Substitutions in a minibinder against restriction endonuclease subunit S

The target is a bacterial restriction endonuclease subunit S, or possibly one domain of it. Its binding site is mostly helical, with a short stretch of loop.

Target sequence: MATVQRGASPRPISSYLTEDEDAIPWIKIGDTLSNSKYITSTEQKISQAGAKKSRLLKKGDFILSNSMSYGRPYILQIDGAIHDGWASISDFEETINPDFLYQYLSSQRVQSYWDSKINSGSVSNLNSSIIKSLEINLPSLSTQKRIVAILDKFDELTNSISQGLPKEIELRQKQYEYWSNKLFNLIS

Starting minibinder: EDIEALNKDSDEIIKLAKKYGFNPEEIVHLLYIVIMIYDEYPDNVEKAKEKVDEVYEYVKEYKKKKLQ

This is the structural model for those sequences.
């Protein structure tokens, strides 16, 4: 089963920011790219001492913003540390294909669920308890891979280098959403 | 055009397979096959539809097995 944890910030952060060779990437929302599901580099780094007082993650772990663009997942392509504005998901690969997890967490079903929990409650952000409250019916890894393959097919159509008409881009995105909803409804 | 045909076949396959007792993972597998067929014949929707007819027959034959 997956591990869900909140990030942590060593205080004051300025004491731990460094450019040393052994420094640990310090992941902030500014390190995200709107067109990528991956975190590949960071503007800032922290010392080893700072990392020990933070939440240290490894390549392959997932992170989600607790507040801004809440619930959008990113996959680490680097080791790094996260501050308390993030939540992490780790220790899942024995039962969950990482690409499947990305597609599931990004789905309208999950995003709407988290929106309703935040909007109907007194909380203003995702926390580890709300993230953990997801109840997922995991299909077999084989079926997870099939779902990923289907959705990647339609995502590839969206990602084709189209500097074309906005309506074409909109139609491709609607096809992706149609299939995402169809597939996740089937397995729910 | 071929996207519209794909979506129509996928919806009909889901409906038929649910009616005949396929479980969700089996239905995902059928949809994967349908998509792969259309991908194999991107410029020949009529050939793709012909191959998808084999998927429809598989679903109908599966029903016969369950009724026996």

The binder's first helix lies along target residues including Gln175, Trp179 and Lys182, while its second reaches from Pro139 and Ser140 in the loop past Arg146 and Ile150 to Lys153. The binder has 68 residues, so every higher number belongs to the target.

All structures and effects described here are predictions, and none rests on a binding measurement. Each step is compared with the parent, the best design up to that point.

1. What happens with tyrosine in place of Glu25 and asparagine in place of Ile27, both in the second helix? Glu25 rests against the target's Pro139 and hydrogen-bonds to Ser140 and Thr143, while Ile27 touches Leu186. The pair is predicted to weaken binding greatly, and the parent stays. No reliable bound structure emerges. Lost hydrogen bonds or a polar group beside Leu186 could each be responsible.

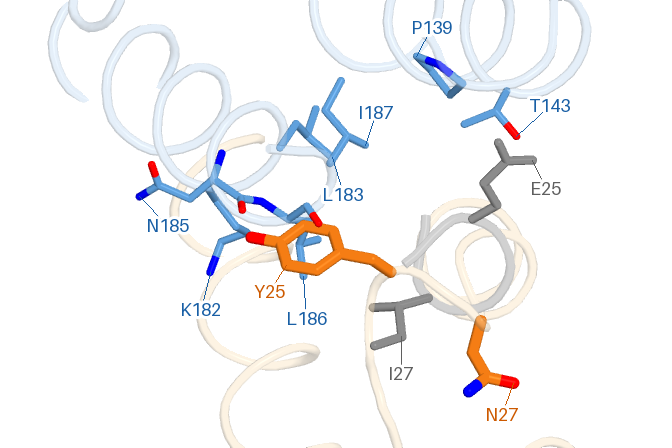
Tyrosine in place of Glu25 and asparagine in place of Ile27, overlaid on the parent's pose near Pro139, Thr143 and Leu186, with old side chains gray, new ones orange and target residues blue. In every panel, a dashed line is a polar contact in that particular model; the text goes by what most predictions agree on, which may be fewer bonds.

2. How does the binder fare with valine in place of Ile14 and arginine in place of Val28? Ile14, in the first helix, meets the target's Lys182 and Leu186; Val28, in the second, meets Thr143 and Ile147. The predicted loss is large, and neither is kept. The variant cannot be placed with confidence. A long, charged arginine probably fits poorly against Ile147, though shortening residue 14 may also matter.

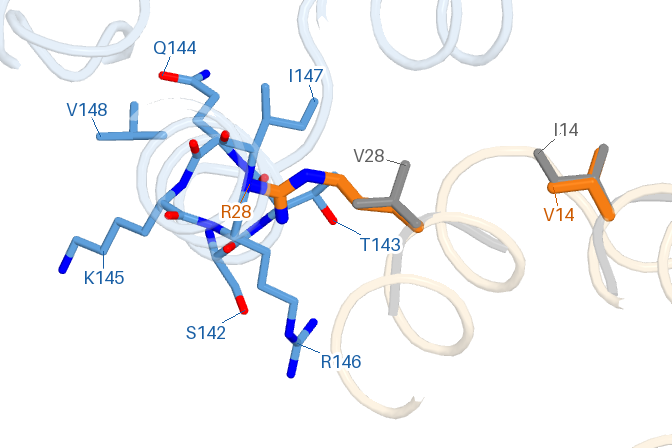
Arginine in place of Val28 and valine in place of Ile14, overlaid on the parent's pose, with target Thr143, Arg146 and Ile147.

3. What does asparagine in place of Glu25 do? The glutamate touches the target's Pro139 and hydrogen-bonds to Thr143 and to both the side chain and backbone of Ser140. Predicted binding is about the same, so the parent remains. Asn25 keeps those hydrogen bonds but leaves Pro139; elsewhere, Ile3 leaves Gln175 and His29 loses its hydrogen bond to Arg146. Hydrogen bonding seems to matter more here than negative charge.

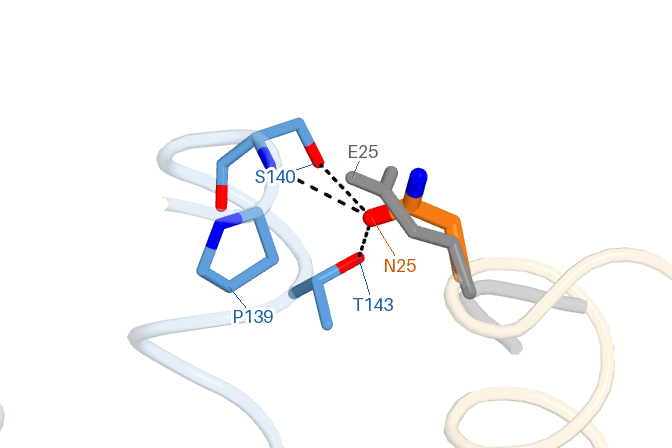
Asparagine in place of Glu25, beside target Pro139, Ser140 and Thr143.

4. What follows from aspartate in place of Leu6? This first-helix leucine lies against the target's Phe154 and Trp179. The substitution is predicted to weaken binding sharply and is dropped. There is no dependable complex to inspect, but burying a carboxylate against aromatic rings would likely cost both hydration and nonpolar packing.

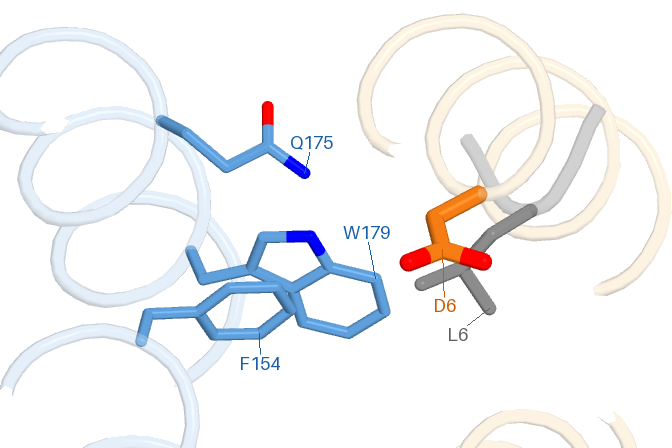
Aspartate in place of Leu6, overlaid on the parent's pose near target Phe154, Gln175 and Trp179.

5. What about phenylalanine in place of Leu6 with arginine in place of Glu25? The leucine contacts the target's Phe154 and Trp179, and the glutamate contacts Pro139, Ser140 and Thr143. A large predicted loss leaves the parent unchanged. How this variant would sit is uncertain. Either larger side chain might crowd its site, and their effects cannot be separated.

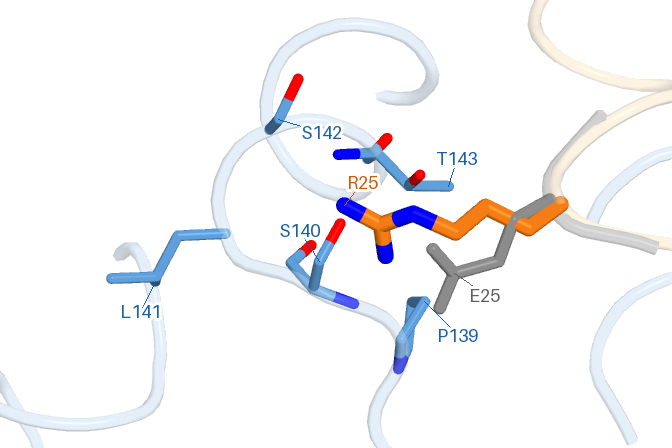
Arginine in place of Glu25, overlaid on the parent's pose near target Pro139, Ser140 and Thr143.

6. How does tryptophan in place of Ile3 affect the design? Near the start of the first helix, Ile3 touches only the target's Gln175. This substitution is predicted to strengthen binding, and the variant becomes the parent. Trp3 retains Gln175 and also reaches Phe154, Leu171 and Arg172, while the binder's Leu6 and Ile35 lose contact with Phe154. The broad indole ring probably covers surface that isoleucine cannot reach.

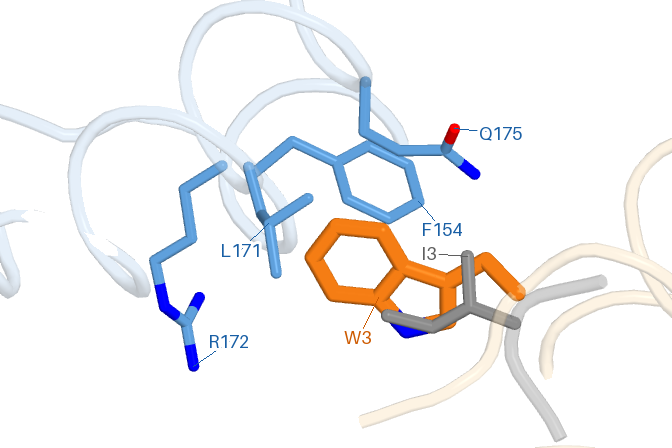
Tryptophan in place of Ile3, with target Phe154, Leu171, Arg172 and Gln175.

7. What is the effect of isoleucine in place of Leu31? The leucine sits in the second helix against the target's Trp179. The result is a predicted gain, and Ile31 is carried forward with Trp3. It still touches Trp179, while Leu6 and Asn7 lose their contacts with that residue and Ser10 loses a hydrogen bond to Lys182. The contacts do not explain the gain; the different branching may simply fit better.

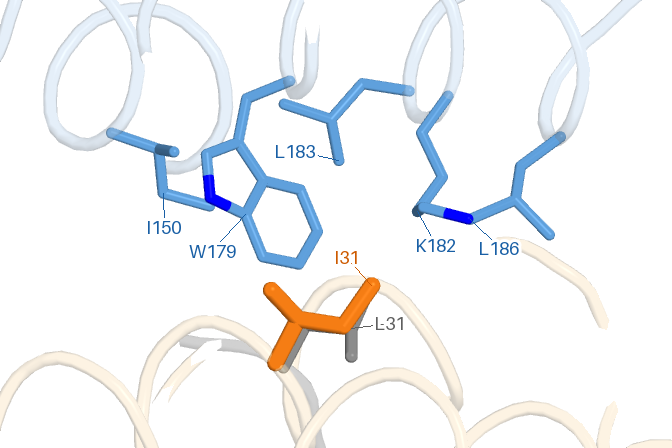
Isoleucine in place of Leu31, among target Ile150, Trp179, Lys182 and Leu183.

8. What does tyrosine in place of Glu25 do on its own? In the parent, the glutamate still meets the target's Pro139 and hydrogen-bonds to Ser140 and Thr143. Binding is predicted to weaken greatly, so Glu25 stays. No trustworthy arrangement is found, but the bulky ring plausibly cannot make the bonds that glutamate and asparagine make. Tyrosine could thus account for step 1, leaving the effect of Asn27 unknown.

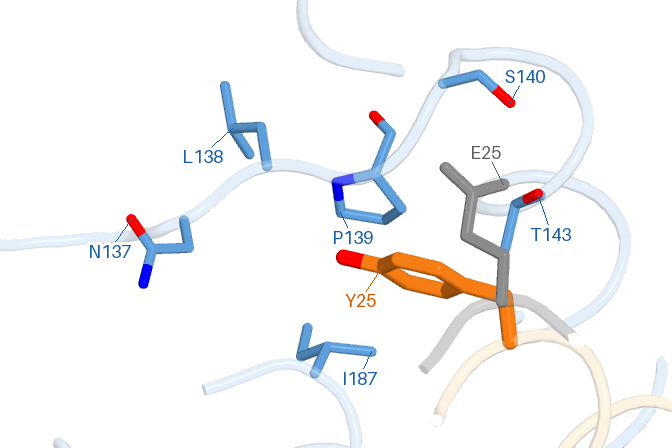
Tyrosine in place of Glu25, near target Pro139, Ser140, Thr143 and Ile187.

9. What comes of aspartate in place of Asn7 and lysine in place of Ile35? Asn7, in the first helix, hydrogen-bonds to the target's Gln175 and touches Tyr178; Ile35, in the second, meets Ile150, Lys153 and Trp179. Together they bring a predicted loss and are set aside. Asp7 hydrogen-bonds to Gln175 and Trp179, while Lys35 leaves Trp179 and lies along Ala149, Ile150 and Lys153. Trp3 loses Phe154, although Ile14 and Ile31 add contacts. Repulsion between Lys35 and Lys153 is one possible cause, but neither substitution is tested alone.

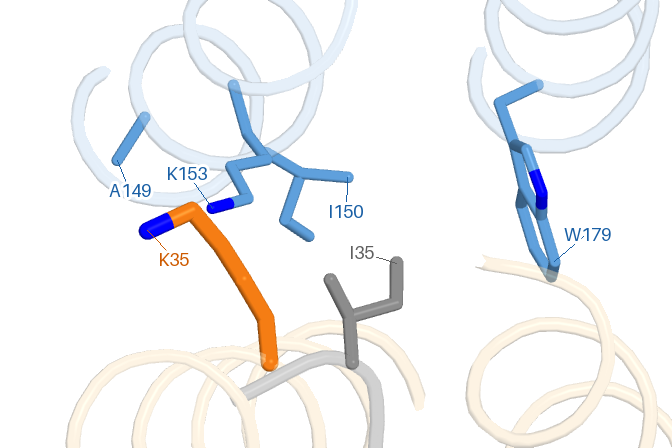
Lysine in place of Ile35, with target Ala149, Ile150, Lys153 and Trp179.

10. How do methionine in place of Glu1 and valine in place of Ile35 compare with the parent? Glu1, at the binder's tip, has no lasting target contact, whereas Ile35 touches Ile150, Lys153 and Trp179. The pair is predicted to strengthen binding, and both enter the parent. Met1 also stays clear of the target, and Val35 keeps Ile150 and Trp179. Leu6 and Asn7 regain Trp179, and Ile14 regains Leu186. The smaller valine may let the helices settle more closely, though a contribution from Met1 cannot be excluded.

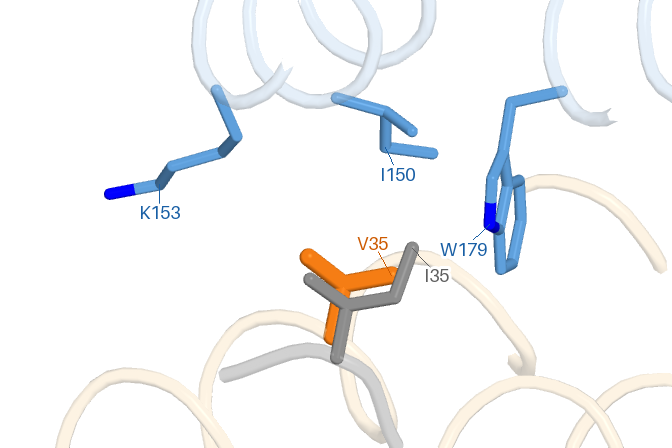
Valine in place of Ile35, with target Ile150, Lys153 and Trp179.

11. What happens with alanine in place of His29? This second-helix histidine leans on the target's Arg146. The predicted loss is large, and His29 is retained. The variant has no convincing bound position. A methyl group is presumably too short to engage the arginine and offers it no polar partner.

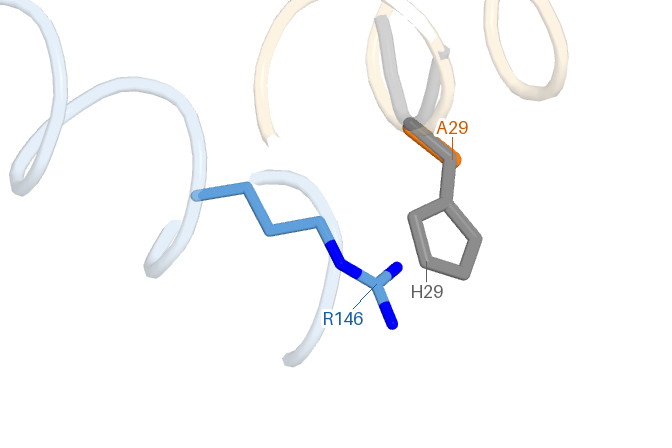
Alanine in place of His29, overlaid on the parent's pose beside target Arg146.

12. What results from glutamine in place of Glu25 and isoleucine in place of Val35? Glu25 engages the target's Pro139, Ser140 and Thr143, and Val35 touches Ile150 and Trp179. The combination is predicted to weaken binding and is not kept. Gln25 preserves the glutamate's contacts, but Ile35 touches only Ile150. Val28 gains Leu183, while the first-helix contacts recovered in step 10 disappear. That reversal suggests valine suits position 35 better, although glutamine may share the blame.

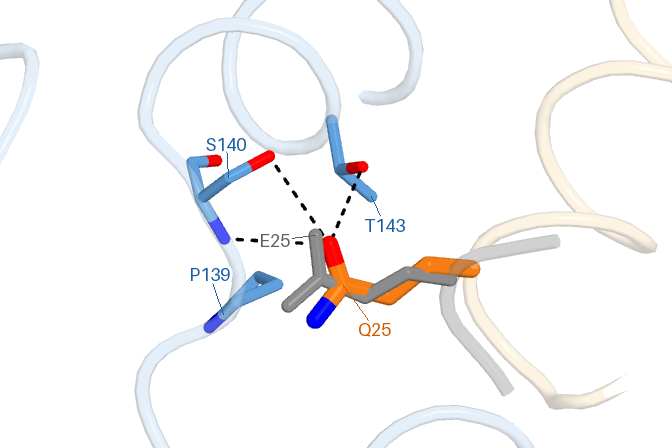
Glutamine in place of Glu25, beside target Pro139, Ser140 and Thr143.

13. How does the design respond to aspartate in place of His29? The histidine's only target partner is Arg146. Predicted binding is essentially unchanged, and the parent stands. Asp29 forms a salt bridge with Arg146, while Ile14 loses Leu186. Charge pairing apparently stands in for the ring's packing, whereas alanine in step 11 supplies neither.

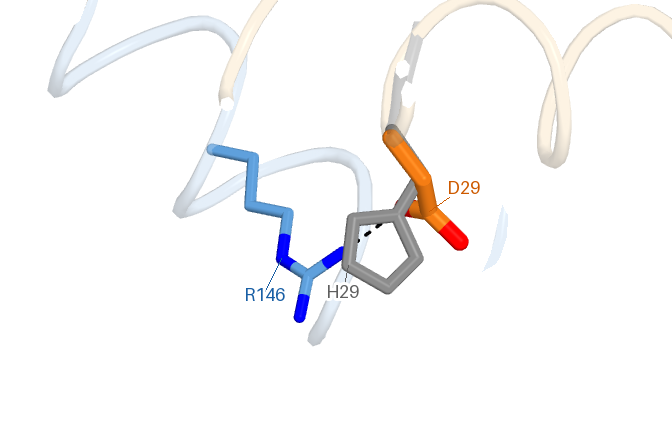
Aspartate in place of His29, beside target Arg146.

14. What does alanine in place of Ser10 do? The serine faces the target's Trp179 from the first helix. There is no clear predicted gain or loss, so Ser10 stays. Ala10 also touches Trp179. Asn7 and Ile14 gain packing against that ring, as does Asp11 against Tyr178, but Leu6 and Val35 leave Trp179 and Ile14 leaves Leu186. These shifts may cancel, and the hydroxyl appears dispensable.

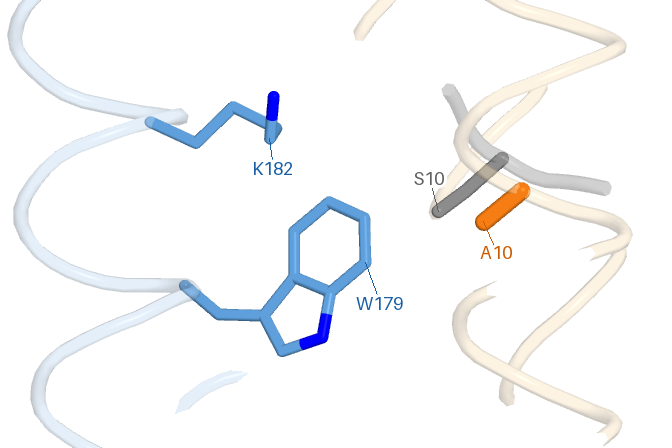
Alanine in place of Ser10, with target Trp179 and Lys182.

15. What about lysine in place of Met36? This second-helix methionine rests against the target's Lys153. Predicted binding holds roughly level, and the parent is kept. Lys36 makes no persistent target contact, which suggests that the methionine's contact contributes little and that lysine can turn toward solvent.

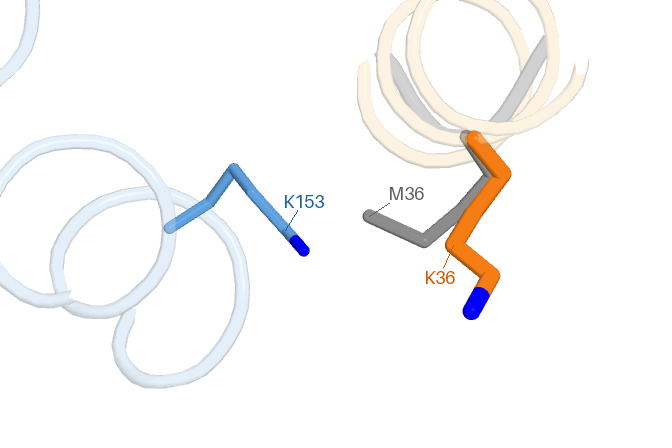
Lysine in place of Met36, near target Lys153.

The best design overall is the one from step 10, carrying Met1, Trp3, Ile31 and Val35. It shows a large predicted gain over the start, and its interface is modelled with confidence.

Final sequence: MDWEALNKDSDEIIKLAKKYGFNPEEIVHLIYIVVMIYDEYPDNVEKAKEKVDEVYEYVKEYKKKKLQ

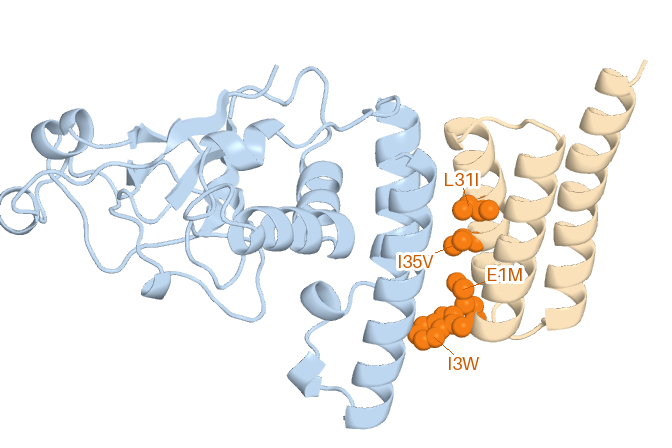
The whole final complex, with the target pale blue, the binder pale orange and side chains that differ from the start as orange spheres.

What, then, does this target want from a binder? The predictions favor a closely fitted nonpolar face around the target's Ile150, Phe154 and Trp179. On the binder, that means tryptophan at position 3, reaching out to Leu171 and Arg172, with leucine at 6, isoleucine at 31 and a small serine or alanine at 10. Valine appears preferable at 35, though that evidence comes only from paired substitutions. The binder's Ile14, Ile27, Val28 and Tyr32 complete the modelled face.

Around it, the predictions favor polar partners: glutamate or asparagine at position 25 to hydrogen-bond with the target's Ser140 and Thr143, and histidine or aspartate at 29 to engage Arg146. The binder's Asn7 bonds to Gln175 and Trp179, and Asp11 and Asp39 form salt bridges with Lys182 and Lys153 respectively, although their individual worth is untested. Position 36 accepts methionine or lysine.

The clearest things to avoid are aspartate at position 6, tyrosine at 25 and alanine at 29, each a large predicted loss on its own. Phenylalanine at 6, arginine at 25 or 28 and lysine at 35 are also suspect, but each appears only alongside another substitution.